# Mutating a minibinder against Heme-binding protein 1

The target is Heme-binding protein 1 from Xenopus laevis.

Target sequence: MFGMIKNSLLGGVENNEGKLVSKGEKDGVAFEEREYEGGKFISTEVSGKPFDEASKEGVLRLLKYVGGSNNKSAGMGMTSPVIINSYPSENDTLQPNVKVLLRIPSQYQADPPVPTDNTIQIEDRESVTLYSTQFGGYAKEADYVSHAAKLRSCLGPDISYHSDYYMCCGYDPPMKPYGRRNEVWFIKNN

Starting binder: ESELERFAKKKFREDFRLLKKYPDKYKPFGFSKDVDIDNDEEIESSDDFQYLFLYNLHYLQELLNQ

The predicted pose of the binder on its target:
């Protein structure tokens, strides 16, 4: 009955979490510094709806692209994590607009299929240093906001990173109820 | 649509109905309240179903290719 779902929950995709540079812990909050290799991504922007709904819509668009909604009708496989650019707002919330990104699988990096959905763009992004904190469970807006605050506290005032946005990352498909990995990424300023 | 995709979709519809019948397990997935679980076409056309199905199918395909 749930055999197909269980197999999906245990499966994996190409993982692009970056290369560990260092680890830290403060007040029970673990965090990492990583080098993240540049490359080509598909991205889509969704606005005018709450973060959780906007994120779901954006992810669905990108899933259709990797599943064949492209000029070659190619099923490409997907990568992890799914990356959501989020924009802080007042009252410990996120703005009702997101940019959702998915790294194009390594075998397609040189010449990725062109999206047929005109809301999807191919972006060539530079290598970055990021600071991350990890948490489990099913993440919603409030969870990302809470863990972003924890990461901000751990890094302190001497580390320079972009404060106008941060990335919300999910590693697991929705039908995986255990062992889930979510992250907040702050991108270092040059 | 491949033979694997059709088979997986049918099984996923069955699992989707069961998740709706068990509120404890249903709640984390944000299932739309207005989907008629006795209507396969309404289930399959919903964004919630497509999000769940496509996301998990991509992971399933990678597992089966190993």
């Amino acid at each position: 009955m749930f055999g197909m779902i269980k197999n999906s929950l245990l499966g994996g995709v190409e993982n692009n979490e970056g290369k560990l540079v260092s680890k830290g812990e403060k007040d029970g909050v673990a965090f990492e510094e990583r080098e993240y290799e540049g490359g080509k991504f598909i991205s889509t922007e969704v606005s005018g709806k709450p973060f959780d709904e906007a994120s779901k819509e954006g992810v669905l668009r990108l899933l259709k692209y990797v599943g064949g909604s492209n000029n070659k009708s190619a099923g490409m496989g997907m990568t992890s994590p799914v990356i959501i650019n989020s924009y802080p707002s007042e009252n410990d919330t996120l703005q009702p607009n997101v940019k959702v990104l998915l790294r194009i699988p390594s075998q397609y990096q040189a010449d990725p299929p062109v999206p047929t959905d005109n809301t999807i763009q191919i972006e060539d992004r530079e290598s970055v240093t990021l600071y991350s904190t990890q948490f489990g469970g099913y993440a919603k807006e409030a969870d990302y906001v809470s863990h972003a605050a924890k990461l901000r506290s751990c890094l302190g005032p001497d580390i320079s990173y972009h404060s106008d946005y941060y990335m919300c990352c999910g590693y697991d498909p929705p039908m995986k109820p255990y062992g889930r990995r979510n992250e907040v990424w702050f991108i270092k300023n040059n | 649509e491949s033979e694997l995709e059709r088979f997986a979709k049918k099984k996923f519809r069955e699992d989707f109905r069961l998740l709706k019948k068990y509120p404890d397990k249903y709640k984390p997935f944000g299932f739309s309240k207005d989907v008629d679980i006795d209507n396969d076409e309404e289930i399959e056309s919903s964004d919630d179903f497509q999000y769940l199905f496509l996301y998990n199918l991509h992971y399933l395909q990678e597992l089966l290719n190993q």

All structures and outcomes described here are a structural model's predictions, plausible but untested by experiment.

## Q50->I

Q: If Q50->I is made in binder helix 3, would you predict a stronger or weaker binder?

A: Weaker, by prediction. Binder Q50 lies against target L60 and hydrogen-bonds to target K64. Isoleucine's side chain cannot form that bond, which may be why the variant has no reliable placement. The starting design remains the template, meaning the best design so far, on which the next variant is built.

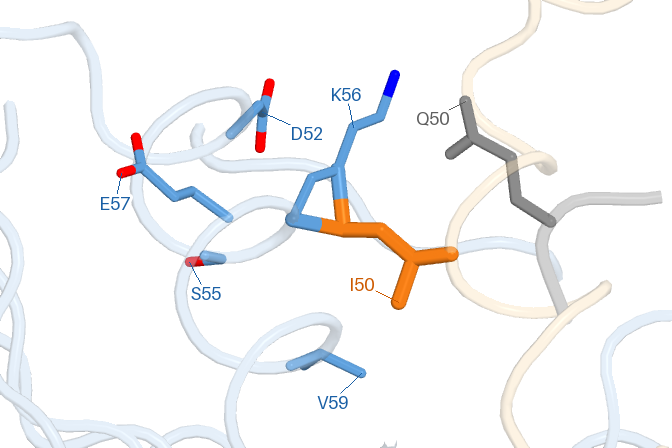
Q50->I near target K56 and V59, with the old binder overlaid on the new pose, the old side chain gray, the new one orange and target residues blue. Each close-up shows one of several predicted models, with close polar atoms joined by dashes; a bond that most other predictions lack is treated as absent in the text.

## L18->F/D48->E

Q: Would you expect L18->F/D48->E to help this binder engage the target?

A: No, it is expected to hinder engagement. Binder L18, in helix 1, touches target M1 and F2, while binder D48, in helix 3, forms a salt bridge with target K56. Both mutations preserve chemical character but enlarge the side chain, so either might spoil the fit. The new pose is too uncertain to tell.

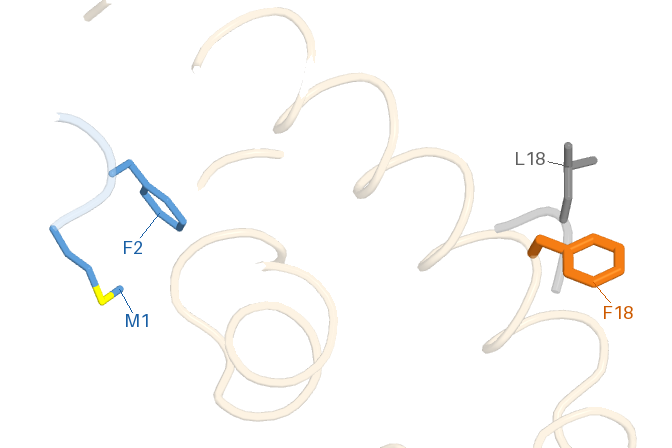
L18->F beside target M1 and F2.

## H58->I

Q: Verdict on H58->I?

A: Predicted to be detrimental. From helix 3, binder H58 nestles against target L63, V66 and M78 and hydrogen-bonds to the backbone of that leucine. Isoleucine looks suited to such greasy neighbours, yet the variant docks unconvincingly, suggesting that histidine's flat ring or polar nitrogens matter.

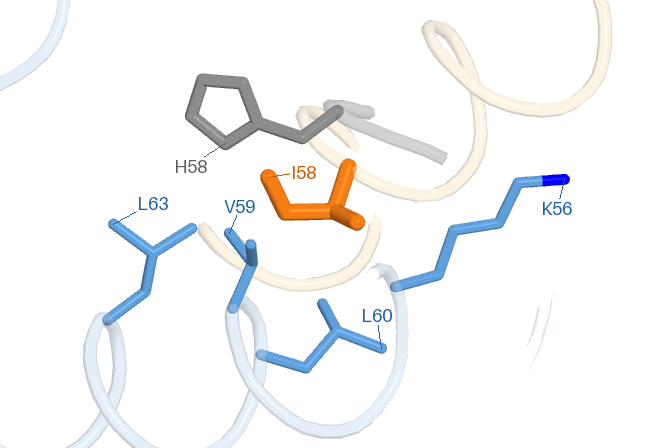
H58->I with target V59, L60 and L63, the old binder overlaid on the new pose.

## F7->V

Q: Would swapping the template for the F7->V variant improve our design?

A: Yes, a predicted improvement, and it becomes the template. Binder F7, in helix 1, rests on target M4, whereas the smaller valine makes no lasting contact. The gains appear elsewhere: binder E5 meets target I5, binder Y55 hydrogen-bonds to the backbone of target D172, and binder E62 forms a salt bridge with target K176. Removing the ring may let the binder seat itself better.

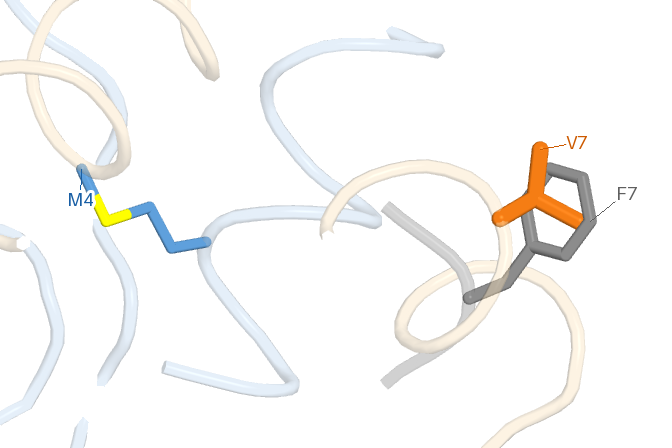
F7->V with target M4.

## L60->F

Q: With L60->F, would you call the binder stronger or weaker?

A: Weaker, according to the model. Binder L60, in helix 3, leans on target L9. Phenylalanine is also hydrophobic, but its broad, rigid ring may not fit. Without a trustworthy pose, that remains a guess.

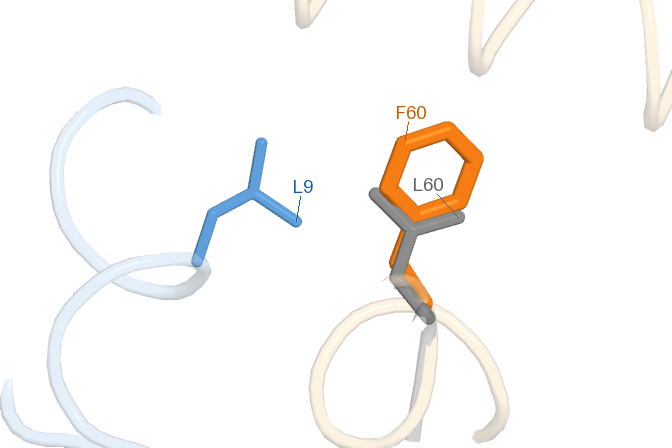
L60->F with target L9.

## D15->K/F29->K/G30->S/F53->I

Q: Should D15->K/F29->K/G30->S/F53->I help the binder engage?

A: No, modelled engagement seems unaffected, so the template stays. Binder position 15, in helix 1, touches target M175 with either charge. In the binder's loop, K29 gives up phenylalanine's contact with target P174 and only grazes the surface around target D52. Binder S30 keeps glycine's backbone hydrogen bond to target K56, which needs no side chain. Binder I53, in helix 3, gains target I5, but binder L19 and Y26 leave target M175. Gains and losses plausibly cancel.

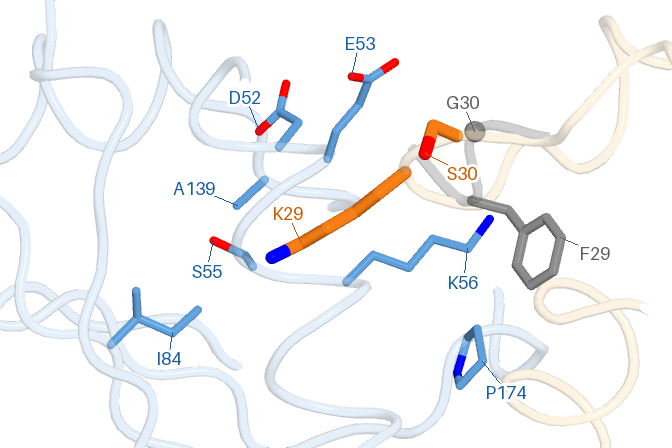
F29->K/G30->S with target D52, K56 and P174.

## Y51->D/L54->E/N56->M/Q66->Y

Q: Verdict on Y51->D/L54->E/N56->M/Q66->Y?

A: Detrimental in the prediction. In helix 3, binder Y51 spans target K56, V59, L60 and P174, and binder L54 covers target M1, L63 and K64. Binder N56 touches target M175, whose backbone hydrogen-bonds with the binder's terminal Q66. Burying two acids against a largely hydrophobic patch is probably costly, though the variant's placement is unresolved and no mutation is tested alone.

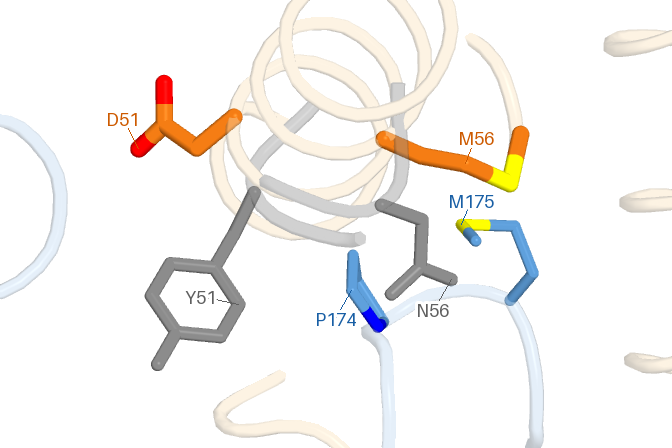
Y51->D/N56->M with target P174 and M175, the old binder overlaid on the new pose.

## S2->L/G30->E/D47->W/L54->M

Q: Would trading the template for S2->L/G30->E/D47->W/L54->M be an improvement?

A: No, a large predicted setback. Binder S2 has no regular partner, binder G30 bonds through its backbone to target K56, and binder D47 and L54 lie along the target helix bearing L60, L63 and K64. Losing glycine's flexibility or adding tryptophan's bulk could upset this arrangement, but no dependable pose emerges to identify the cause.

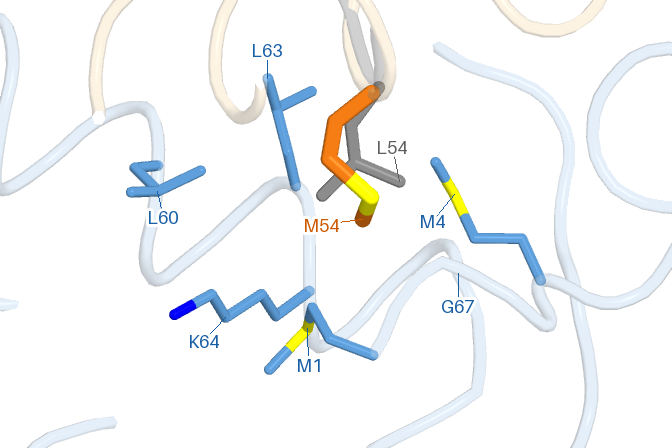
L54->M with target M1, L60, L63 and K64.

## E5->L/Y26->M/P28->M/Y59->V

Q: Does E5->L/Y26->M/P28->M/Y59->V make for a stronger or weaker binder?

A: Weaker, as computed. In the template, binder E5 touches target I5, loop residue Y26 meets target M175 and P177, and binder P28 meets target Y138 and K140. Binder Y59, in helix 3, contacts target V13 and P173 and hydrogen-bonds to the backbone of target Y171. Valine lacks tyrosine's reach and hydroxyl, and the methionines may loosen the loop. Either could contribute, but the new contacts are uncertain.

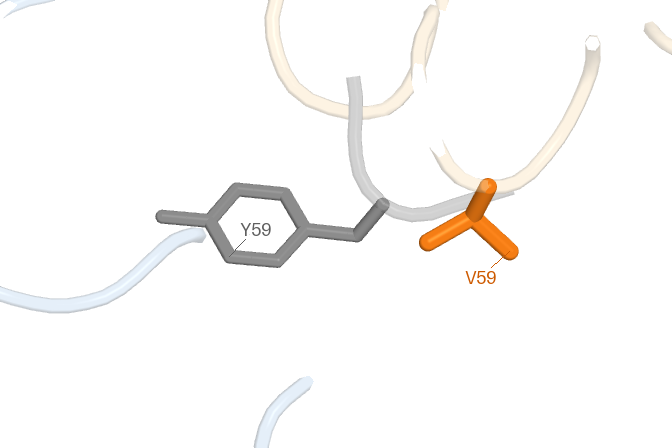
Y59->V, with the old binder overlaid on the new pose and no target residue near enough to draw.

## F53->Y/L63->K

Q: Would you expect F53->Y/L63->K to aid engagement?

A: Yes, it is predicted to help slightly, and both helix 3 mutations enter the template. Binder position 53 has no persistent target contact before or after, and binder K63 loses leucine's contacts with target P173 and M175. Elsewhere, binder L57 shifts from target I5 to L10, binder Q61 reaches target G11, and the salt bridge to target K176 disappears. These contacts do not clearly explain the gain.

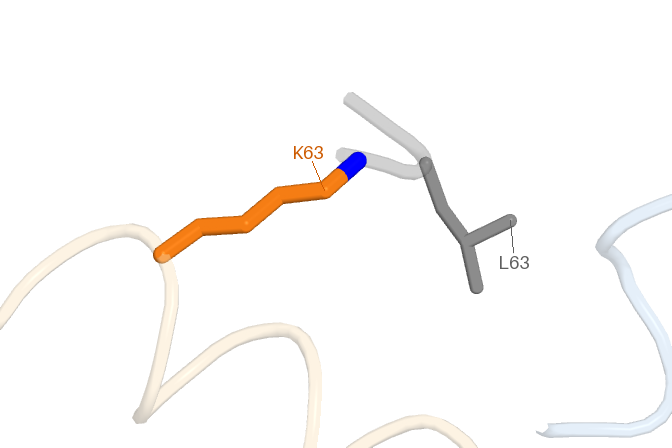
L63->K, with the old binder overlaid on the new pose and no target residue within drawing range.

## S2->K/D48->Y/E62->N/L64->I

Q: Verdict on S2->K/D48->Y/E62->N/L64->I?

A: Predicted to be strongly detrimental. Binder S2 only brushes target L9, and binder L64 has no steady partner. Binder D48, however, pairs with target K56, and binder E62 hydrogen-bonds to the backbone of target V13. Tyrosine removes the charge and asparagine shortens the reach, making these the likelier causes, although the model cannot place the variant with confidence.

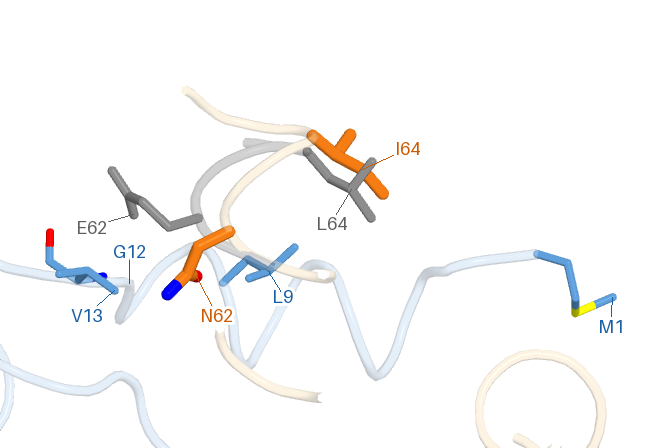
E62->N/L64->I with target M1, L9, G12 and V13.

## Q50->E/H58->I

Q: Would replacing the template with Q50->E/H58->I improve our design?

A: No, a predicted setback. Binder E50 turns a hydrogen bond with target K64 into a salt bridge and lies against target L60. But where binder H58 touches target L10, G77 and M78, isoleucine keeps only the methionine, and binder Y59 loses its bond to target Y171. Since H58->I also fares worse alone, it is the likelier liability.

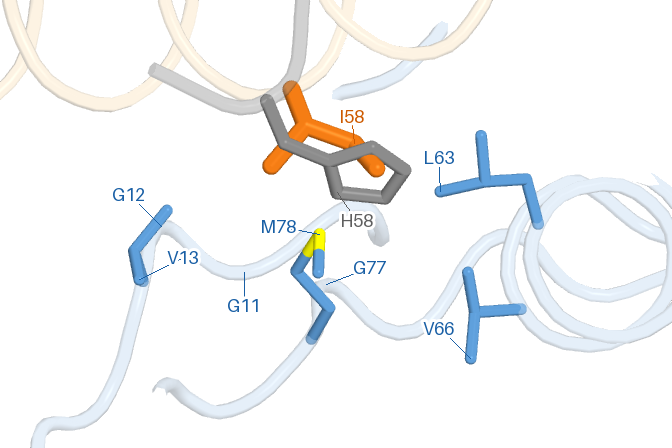
H58->I with target L63, V66, G77 and M78.

## D15->R/F29->P/Q50->E/E62->Q

Q: If D15->R/F29->P/Q50->E/E62->Q is made, is the binder stronger or weaker?

A: Stronger, by prediction, and this becomes the template. Binder E50 again forms a salt bridge with target K64, now with binder H58 intact. Binder position 29 moves from target P174 to D52 and K140, while its neighbours K27 and F31 gain target Y138 and K56 respectively. Proline may hold the loop in a useful shape, although binder G30 loses its hydrogen bond. Binder Q62 keeps the bond to target V13's backbone and adds target G12, while binder R15 only skims target M175. No single mutation can claim the credit.

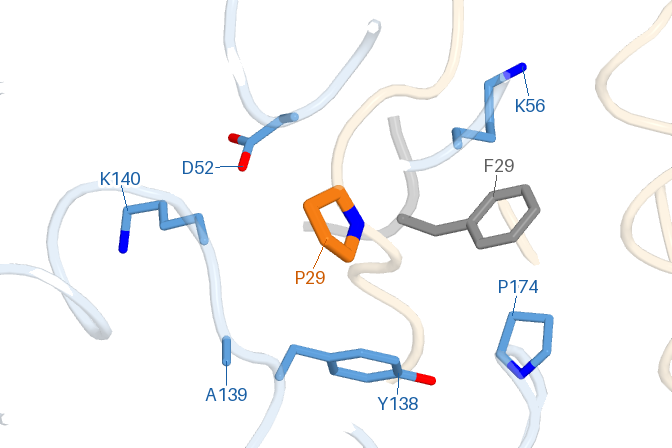
F29->P with target D52, Y138, K140 and P174.

## D47->E

Q: Would you expect D47->E to help the binder engage?

A: No, predicted engagement is about the same, and the template is kept. Either acid rests on target L60 from helix 3, so the extra length seems to matter little. Binder R15 gains a hydrogen bond to the backbone of target M175, while some packing against target K64 and V13 is lost.

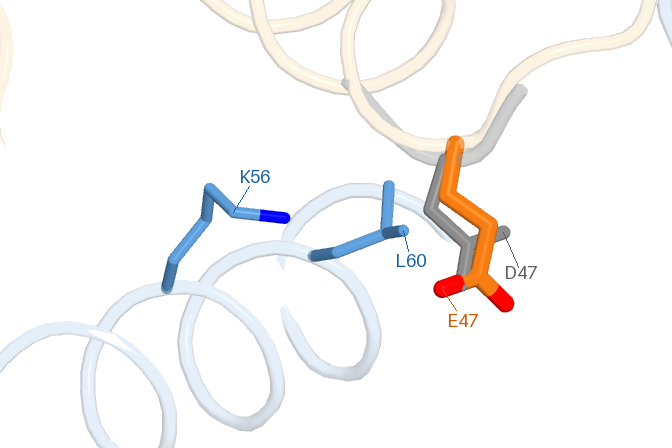
D47->E with target K56 and L60.

## The resulting design

The best design carries F7->V/D15->R/F29->P/Q50->E/F53->Y/E62->Q/L63->K. It is predicted to be far better than the start, with moderate confidence in its interface.

Final binder: ESELERVAKKKFRERFRLLKKYPDKYKPPGFSKDVDIDNDEEIESSDDFEYLYLYNLHYLQQKLNQ

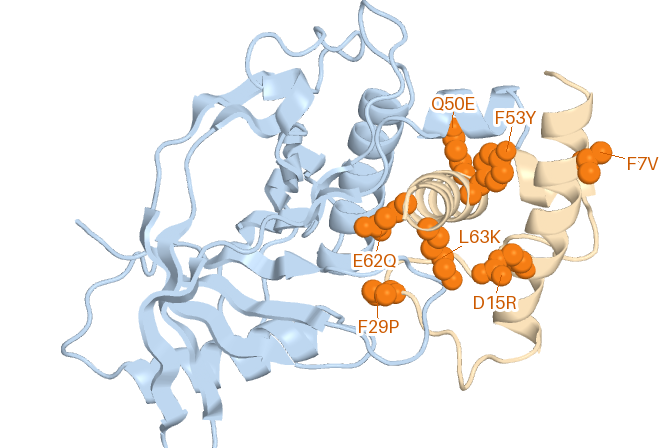
The whole complex, with the target pale blue, the binder pale orange and mutated side chains as orange spheres.

The predictions favor an interface carried by binder helix 3. Aromatic Y51 and Y55 and hydrophobic L52 and L54 cover the target's V59, L60, L63, M78 and P173 to M175. Acids at binder positions 48 and 50 meet target K56 and K64. Histidine suits binder position 58, beside target M78, and binder Y59, Q61 and Q62 supply hydrogen bonds to the target's backbone. In the binder's loop, the rings of Y26, P28 and P29 add packing around target M175, Y138 and K140.

The predictions favor valine over phenylalanine at binder position 7, and argue against isoleucine at 50 or 58 and phenylalanine at 60. More tentatively, since these mutations come in groups, they discourage acids at binder 51 and 54, bulky aromatics at 47 and 48, and shortening Y59.